Biochemist: This site on acylphosphatase mixes exposed aromatic and aliphatic side chains with arginines and a glycine-containing loop. How does a 64-residue minibinder cover the greasy parts while satisfying the polar groups among them?

The target sequence is MAAGAMDVDEVIARWDIDEPVRLALTFCGTVQGVGFRWTTQALARAAGVGGWVRNEDDGTVSSELQGTGHAVCRVLAGLRDQFADARSSYEFLRRMGLGFSVASCERMPLSGASSHPDLEVRA

The starting binder is PFDIAKLSKKDKRKFAKHFLKFQKKYGADEEALGDISEYVEDDNPDKLSDETVQKALDFIEANP

Predicted structure:
Amino acid sequence: MAAGAMDVDEVIARWDIDEPVRLALTFCGTVQGVGFRWTTQALARAAGVGGWVRNEDDGTVSSELQGTGHAVCRVLAGLRDQFADARSSYEFLRRMGLGFSVASCERMPLSGASSHPDLEVRA
Amino acid sequence: PFDIAKLSKKDKRKFAKHFLKFQKKYGADEEALGDISEYVEDDNPDKLSDETVQKALDFIEANP
Repeated sequence: MAAGAMDVDEVIARWDIDEPVRLALTFCGTVQGVGFRWTTQALARAAGVGGWVRNEDDGTVSSELQGTGHAVCRVLAGLRDQFADARSSYEFLRRMGLGFSVASCERMPLSGASSHPDLEVRA
Repeated sequence: PFDIAKLSKKDKRKFAKHFLKFQKKYGADEEALGDISEYVEDDNPDKLSDETVQKALDFIEANP
């Protein structure tokens, strides 16, 4: 893993707070061709999180997620569970080459009050 | 790079089961995933039909 990459649980520990946040994130690892963007959208819908998610040409996925820190962190926890999964499935996912880290996470100013009812999947 | 098409048959079933489990749990759009009533919450991927496995993989390939 490149220097500076974070475990998703480190990001959750920092941002699982009871206030609105807008986080700009880059995910690295096996994140394209696995349903990552669509899973992000499903999780965001369930958690009431807005923003967008996009595949990048370098193989990473970039995203902005806006909601309470708790809600954004539920999205992150779901991605961890699906693509770097907990106990019973973890070795199976790793054996297939799945797994991801957070290459960067930065807090942005909140966007307007009508931030999206659904997270936008960008190409 | 990771390539679903190159996974063994056994690994394709495990991946599809895992994907569908989470999509059902979070209320993913059933119209986008087709008829997911066939999959079960059983952790055994061998209980999924070949058709259900292929539908899940086709969805992912169409939405990389």

Structural biologist: Every structure and binding outcome here is a prediction, with no measurement behind it. The starting binder lays its first helix across the site, with further contacts from its second helix and both ends of the chain. Each variant is compared with the reference, meaning the best design so far.

Biochemist: How does D11Y affect the binder?

Structural biologist: It probably underperforms the reference by a wide margin. Binder Asp11, in helix 1, forms a salt bridge with target Arg95 and rests against target Met96. The variant has no reliable placement, so I can only infer that losing the negative charge, or adding a ring, is costly.

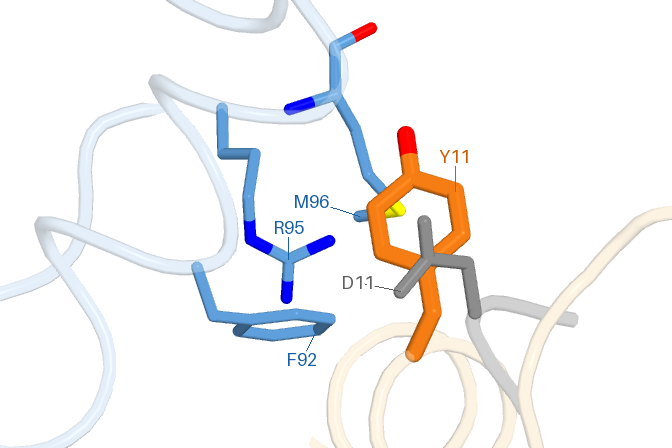
D11Y is overlaid on the earlier pose near target Phe92, Arg95 and Met96, with the old side chain gray, the new one orange and target residues blue. Each close-up shows one of several predicted models, with close polar atoms joined by dashes; a bond that most other predictions lack is treated as absent in the text.

Biochemist: Does D29Q bind more tightly or more loosely?

Structural biologist: Much more loosely, the prediction says. Binder Asp29 sits in a loop and only grazes target Arg45, and the glutamine variant cannot be positioned with confidence. A longer-range charge attraction may be lost, but so faint a contact hardly explains the drop.

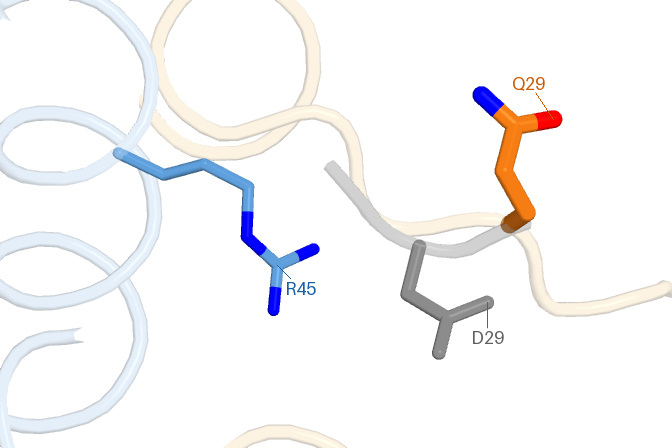
D29Q is overlaid on the earlier pose beside target Arg45.

Biochemist: Is binding preserved, improved or reduced after Q23K?

Structural biologist: Greatly reduced, as modelled. Binder Gln23, in helix 1, hydrogen-bonds to target Thr39, whereas lysine yields no dependable complex. Lysine cannot accept a hydrogen bond as an amide can, and its charge may suit this arginine-bearing target helix poorly.

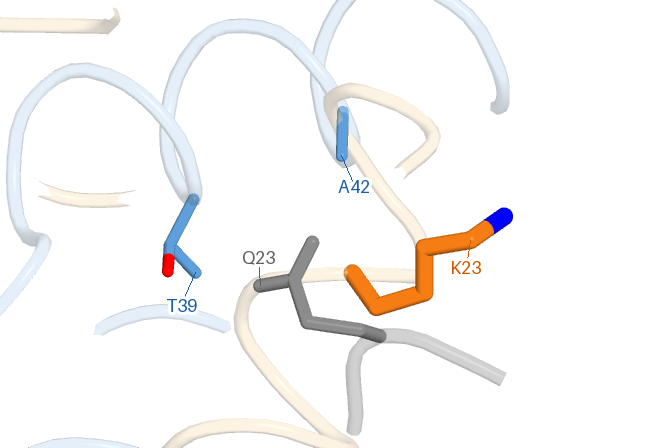
Q23K is overlaid on the earlier pose near target Thr39 and Ala42.

Biochemist: What is your best estimate for L7Y?

Structural biologist: It weakens binding sharply, by this prediction. Binder Leu7, in the loop before helix 1, nestles against target Met96. The variant's binding geometry is uncertain, but a longer, flat side chain with a polar tip may not fit where leucine does.

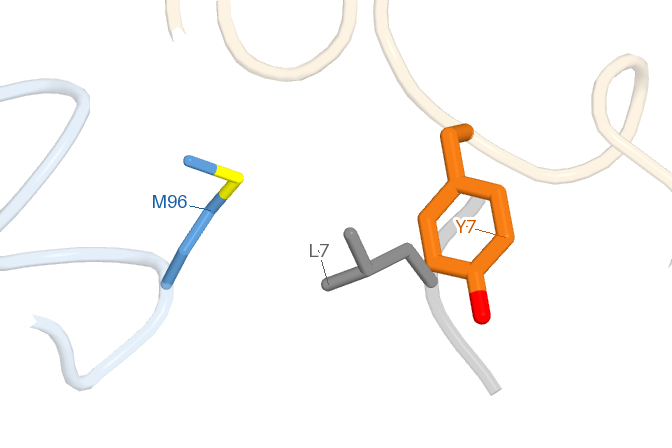
L7Y is overlaid on the earlier pose beside target Met96.

Biochemist: How does D11W compare with the reference?

Structural biologist: It is predicted to fall far short, again without a trustworthy placement. Like tyrosine, tryptophan removes the carboxylate that pairs with target Arg95. Both results suggest that extra hydrophobic surface near target Met96 is no substitute for a small acid.

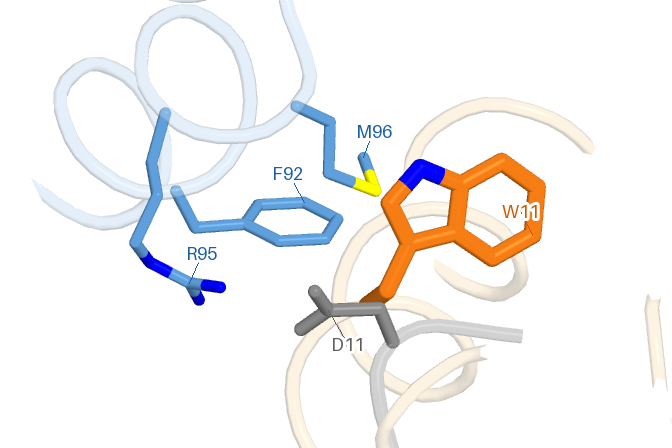
D11W is overlaid on the earlier pose near target Phe92, Arg95 and Met96.

Biochemist: Is binding tighter or looser with Q23Y?

Structural biologist: Tighter, as computed, so this becomes the reference. Binder Tyr23 gives up the hydrogen bond to target Thr39 and lies against target Trp38. Binder Phe19 and Phe22 now reach that indole too, and Phe22 trades target Asp81 for Thr39. The backbone of binder Asn63 loses its hydrogen bond to Trp38, but the new aromatic cluster plausibly outweighs these losses.

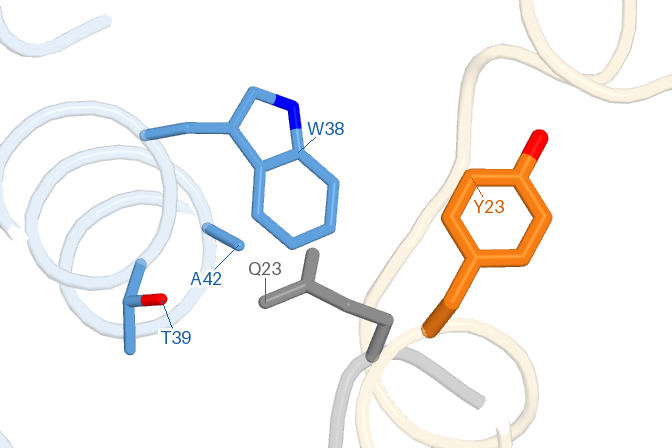
Q23Y is shown with target Trp38, Thr39 and Ala42.

Biochemist: Does F2A preserve, improve or reduce binding?

Structural biologist: It reduces predicted binding severely. Binder Phe2, in the N-terminal loop, spans target Thr30, Val34, Met96 and Leu98. With alanine, no convincing bound arrangement emerges, presumably because a methyl group cannot cover that largely nonpolar patch.

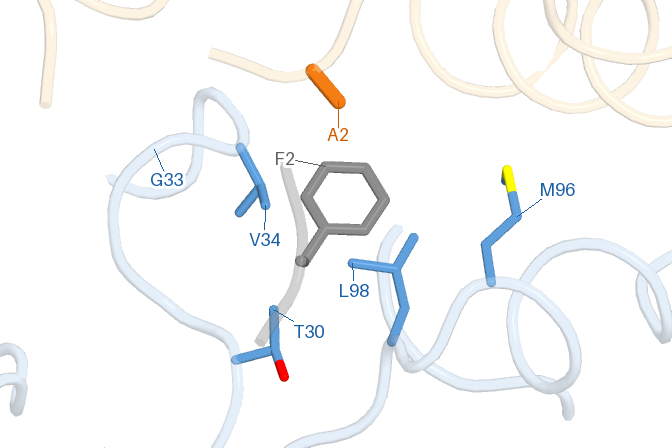
F2A is overlaid on the earlier pose among target Thr30, Gly33, Val34, Met96 and Leu98.

Biochemist: What do you estimate for D11Y with binder Tyr23 in place?

Structural biologist: It greatly weakens binding, by this prediction. Binder Asp11 still pairs with target Arg95 in the reference, and the variant again lacks a reliable pose. The gain around target Trp38 apparently cannot compensate.

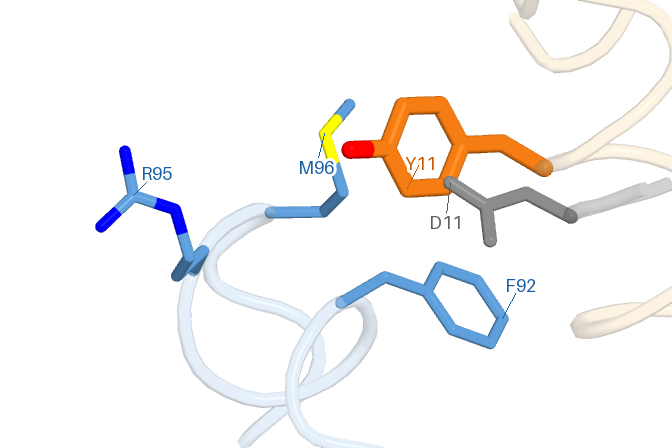
D11Y is shown with target Phe92, Arg95 and Met96.

Biochemist: How does A28S fare?

Structural biologist: It probably outperforms the reference, and is carried forward with Q23Y. Binder Ala28, in the loop after helix 1, only brushes target Arg45, and serine makes no lasting contact with the target. The contacts do not explain this gain.

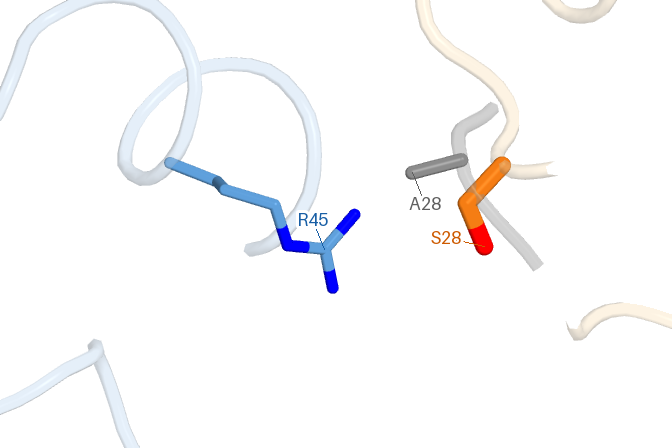
A28S is shown with target Arg45.

Biochemist: Does F59I tighten or loosen binding?

Structural biologist: It is expected to loosen it greatly. Binder Phe59, in helix 2, leans on target Trp38, and isoleucine still touches that residue. I infer that a branched aliphatic group matches the indole less well than a flat ring does.

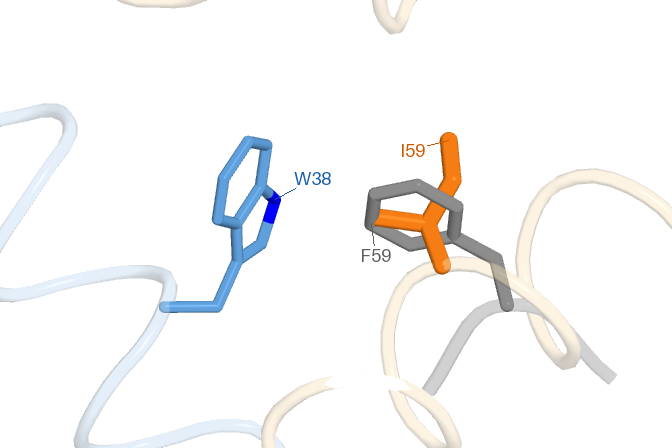
F59I is shown with target Trp38.

Biochemist: Is binding preserved, improved or reduced following K14D?

Structural biologist: Roughly preserved, as modelled, so the reference keeps Lys14. This helix 1 residue contacts target Phe92 and lies near the like-charged target Arg95. Aspartate keeps the Phe92 contact and adds a salt bridge to Arg95. Perhaps desolvation, or repulsion from binder Asp11, cancels the benefit.

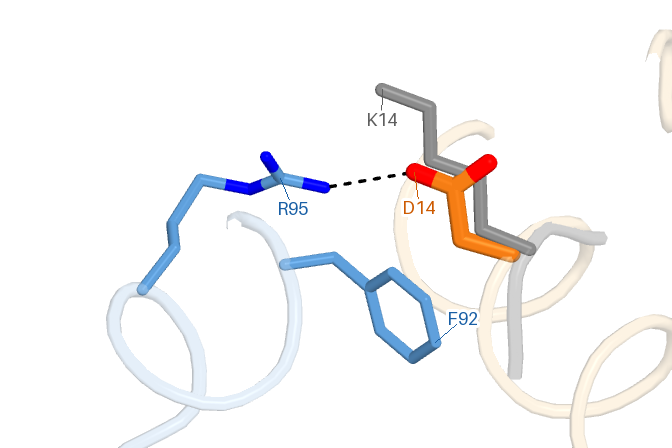
K14D is shown with target Phe92 and Arg95.

Biochemist: Would you estimate that F22L strengthens, weakens or preserves binding?

Structural biologist: Weakens, by this prediction. Binder Phe22, in helix 1, reaches target Trp38, Thr39, Ala42, Leu43 and Gln82, while leucine misses Ala42 and Leu43. Binder Tyr26 picks up Ala42, and binder His18 gains a backbone hydrogen bond to Gln82, but these apparently do not replace the ring's coverage.

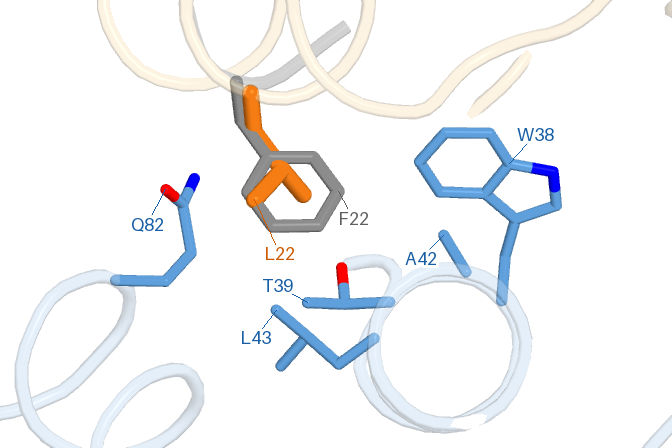
F22L is shown with target Trp38, Thr39, Ala42, Leu43 and Gln82.

Biochemist: How does G27A affect the binder?

Structural biologist: It probably underperforms the reference. Binder Gly27, just past helix 1, skims target Trp38, and alanine has no persistent target contact. That explains little, though the turn may need a backbone shape that glycine adopts more easily.

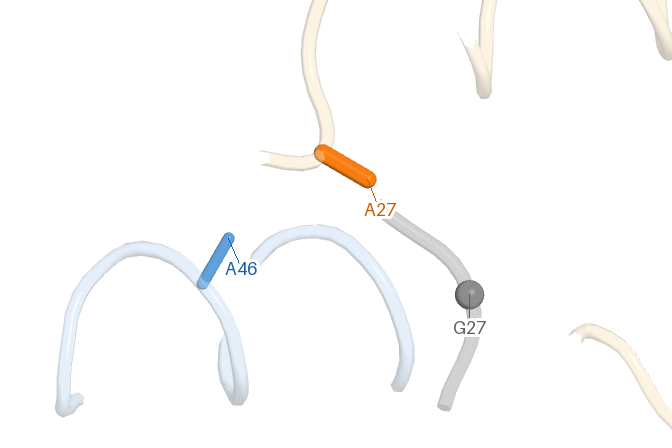
G27A is shown near target Ala46, with the old binder overlaid on the new pose.

Biochemist: Does F59Y bind more tightly or more loosely?

Structural biologist: Far more loosely, as computed. Binder Tyr59 keeps the packing against target Trp38 and even adds a hydrogen bond to it, so the contacts do not account for the loss. The hydroxyl may be costly to bury or may displace the ring. Taken with isoleucine, this suggests a specific preference for phenylalanine.

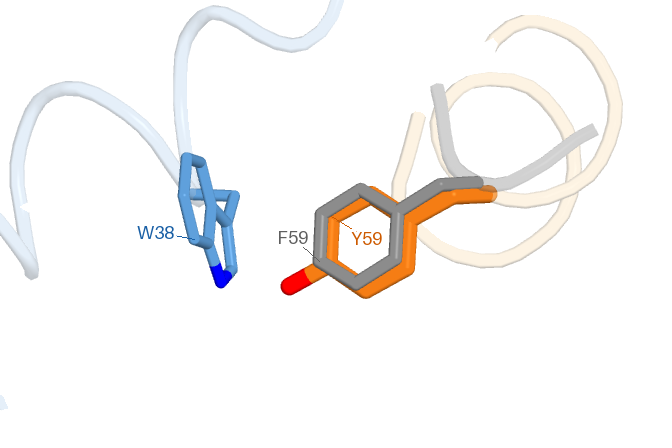
F59Y is shown with target Trp38.

Biochemist: Does E31I preserve, improve or reduce binding?

Structural biologist: Predicted binding is about preserved, and the reference stands. Binder Glu31, in a loop, has no regular partner on the target, and isoleucine only just reaches target Trp38. Hydrophobic bulk at the rim seems to add little.

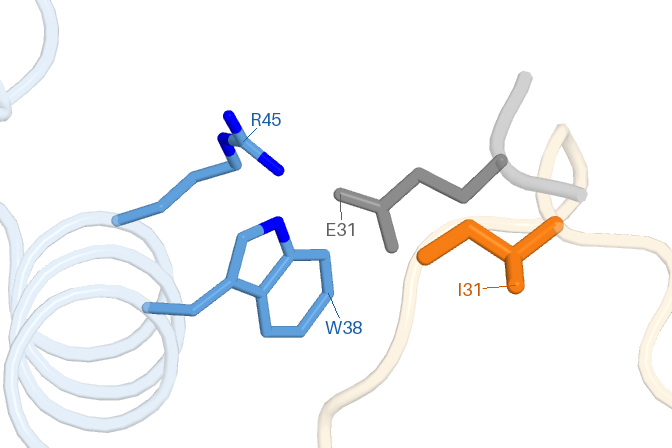
E31I is shown with target Trp38 and Arg45.

Biochemist: What is your estimate for Y23Q?

Structural biologist: It weakens binding greatly, by this prediction. Binder Tyr23 sits against target Trp38, while the restored glutamine makes only glancing contact with target Trp38, Thr39 and Ala42. Binder Asp11 and Phe15 also lose target Met96, and binder His18 loses target Phe92. The tyrosine may therefore help seat the whole helix.

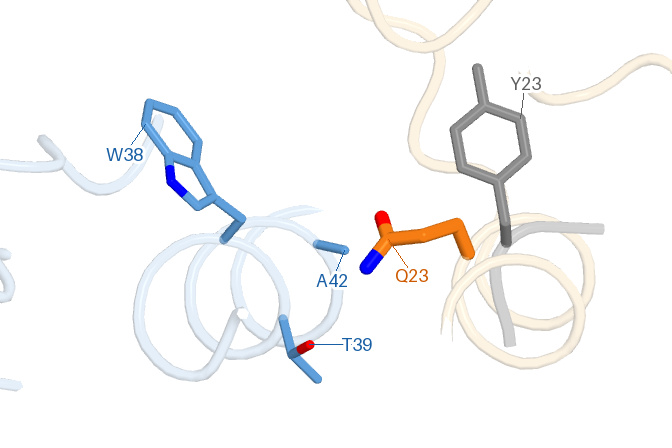
Y23Q is shown with target Trp38, Thr39 and Ala42.

Biochemist: How does P64S compare?

Structural biologist: It probably outperforms the reference, and takes its place. Binder Pro64, at the C-terminus, shares a backbone hydrogen bond with target Gly33. Serine instead rests against Gly33, hydrogen-bonds to the backbone of target Val34 and Gly35, and uses its own backbone to bond with target Arg37 and Asn55. A hydroxyl and a freer main chain plausibly suit this loop's polar groups.

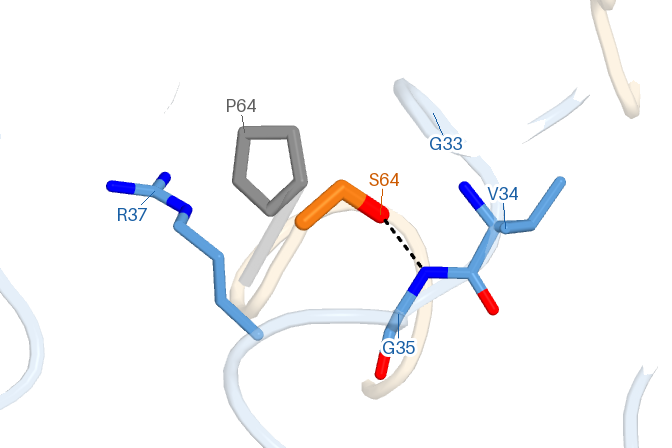
P64S is shown with target Gly33, Val34, Gly35 and Arg37.

Biochemist: Is binding tighter or looser with I60A?

Structural biologist: Much looser, as modelled. Binder Ile60, in helix 2, presses against target Val34, whereas alanine scarcely reaches Val34 or the adjacent Gly35. Binder Asn63 gains a backbone-to-backbone hydrogen bond with target Trp38, but that seems a poor exchange for the lost hydrophobic packing.

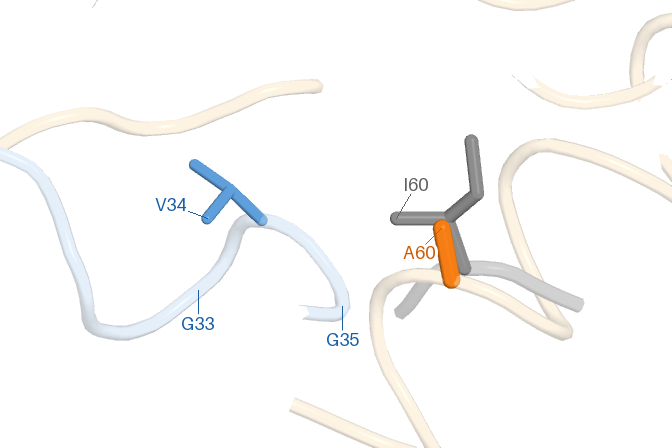
I60A is shown with target Gly33, Val34 and Gly35.

Biochemist: Which design is best overall?

Structural biologist: The one carrying Q23Y+A28S+P64S. It is predicted to bind far better than the start, with a confidently modelled interface.

Its sequence is PFDIAKLSKKDKRKFAKHFLKFYKKYGSDEEALGDISEYVEDDNPDKLSDETVQKALDFIEANS

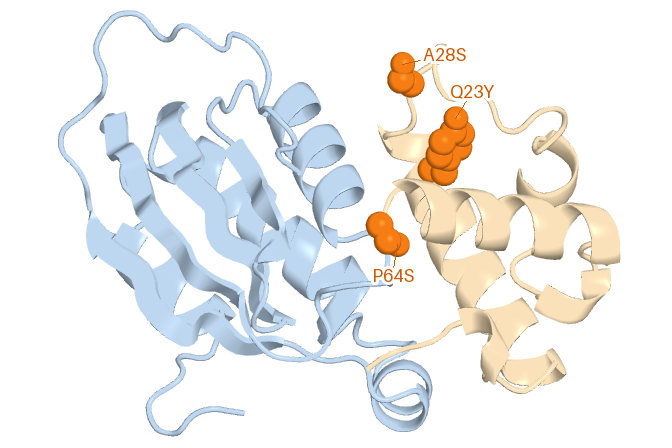
The whole final complex is shown with the target pale blue, the binder pale orange and the side chains changed by Q23Y+A28S+P64S as orange spheres.

Biochemist: So what does this target want from a binder?

Structural biologist: The predictions favor aromatic rings around target Trp38, supplied by binder Phe19, Phe22, Tyr23 and Phe59. They also favor fitted hydrophobic side chains over the patch formed by target Val34, Met96 and Leu98, from binder Phe2, Leu7, Phe15 and Ile60. Binder His18 and Tyr26 extend the interface, although, like Phe15 and Phe19, they are not tested by any change.

At the binder's polar positions, the predictions favor a small acid at 11, facing target Arg95, and serine at 64, against the target's glycine-containing loop. In the binder's loop after helix 1 they prefer Gly27, Ser28 and Asp29, for reasons the contacts leave open.

They argue against shrinking binder positions 2, 22 or 60, putting large aromatics at 7 or 11, using lysine or glutamine at 23, or replacing Phe59 with isoleucine or tyrosine. An added salt bridge or hydrogen bond does not by itself ensure better predicted binding, as K14D and F59Y show.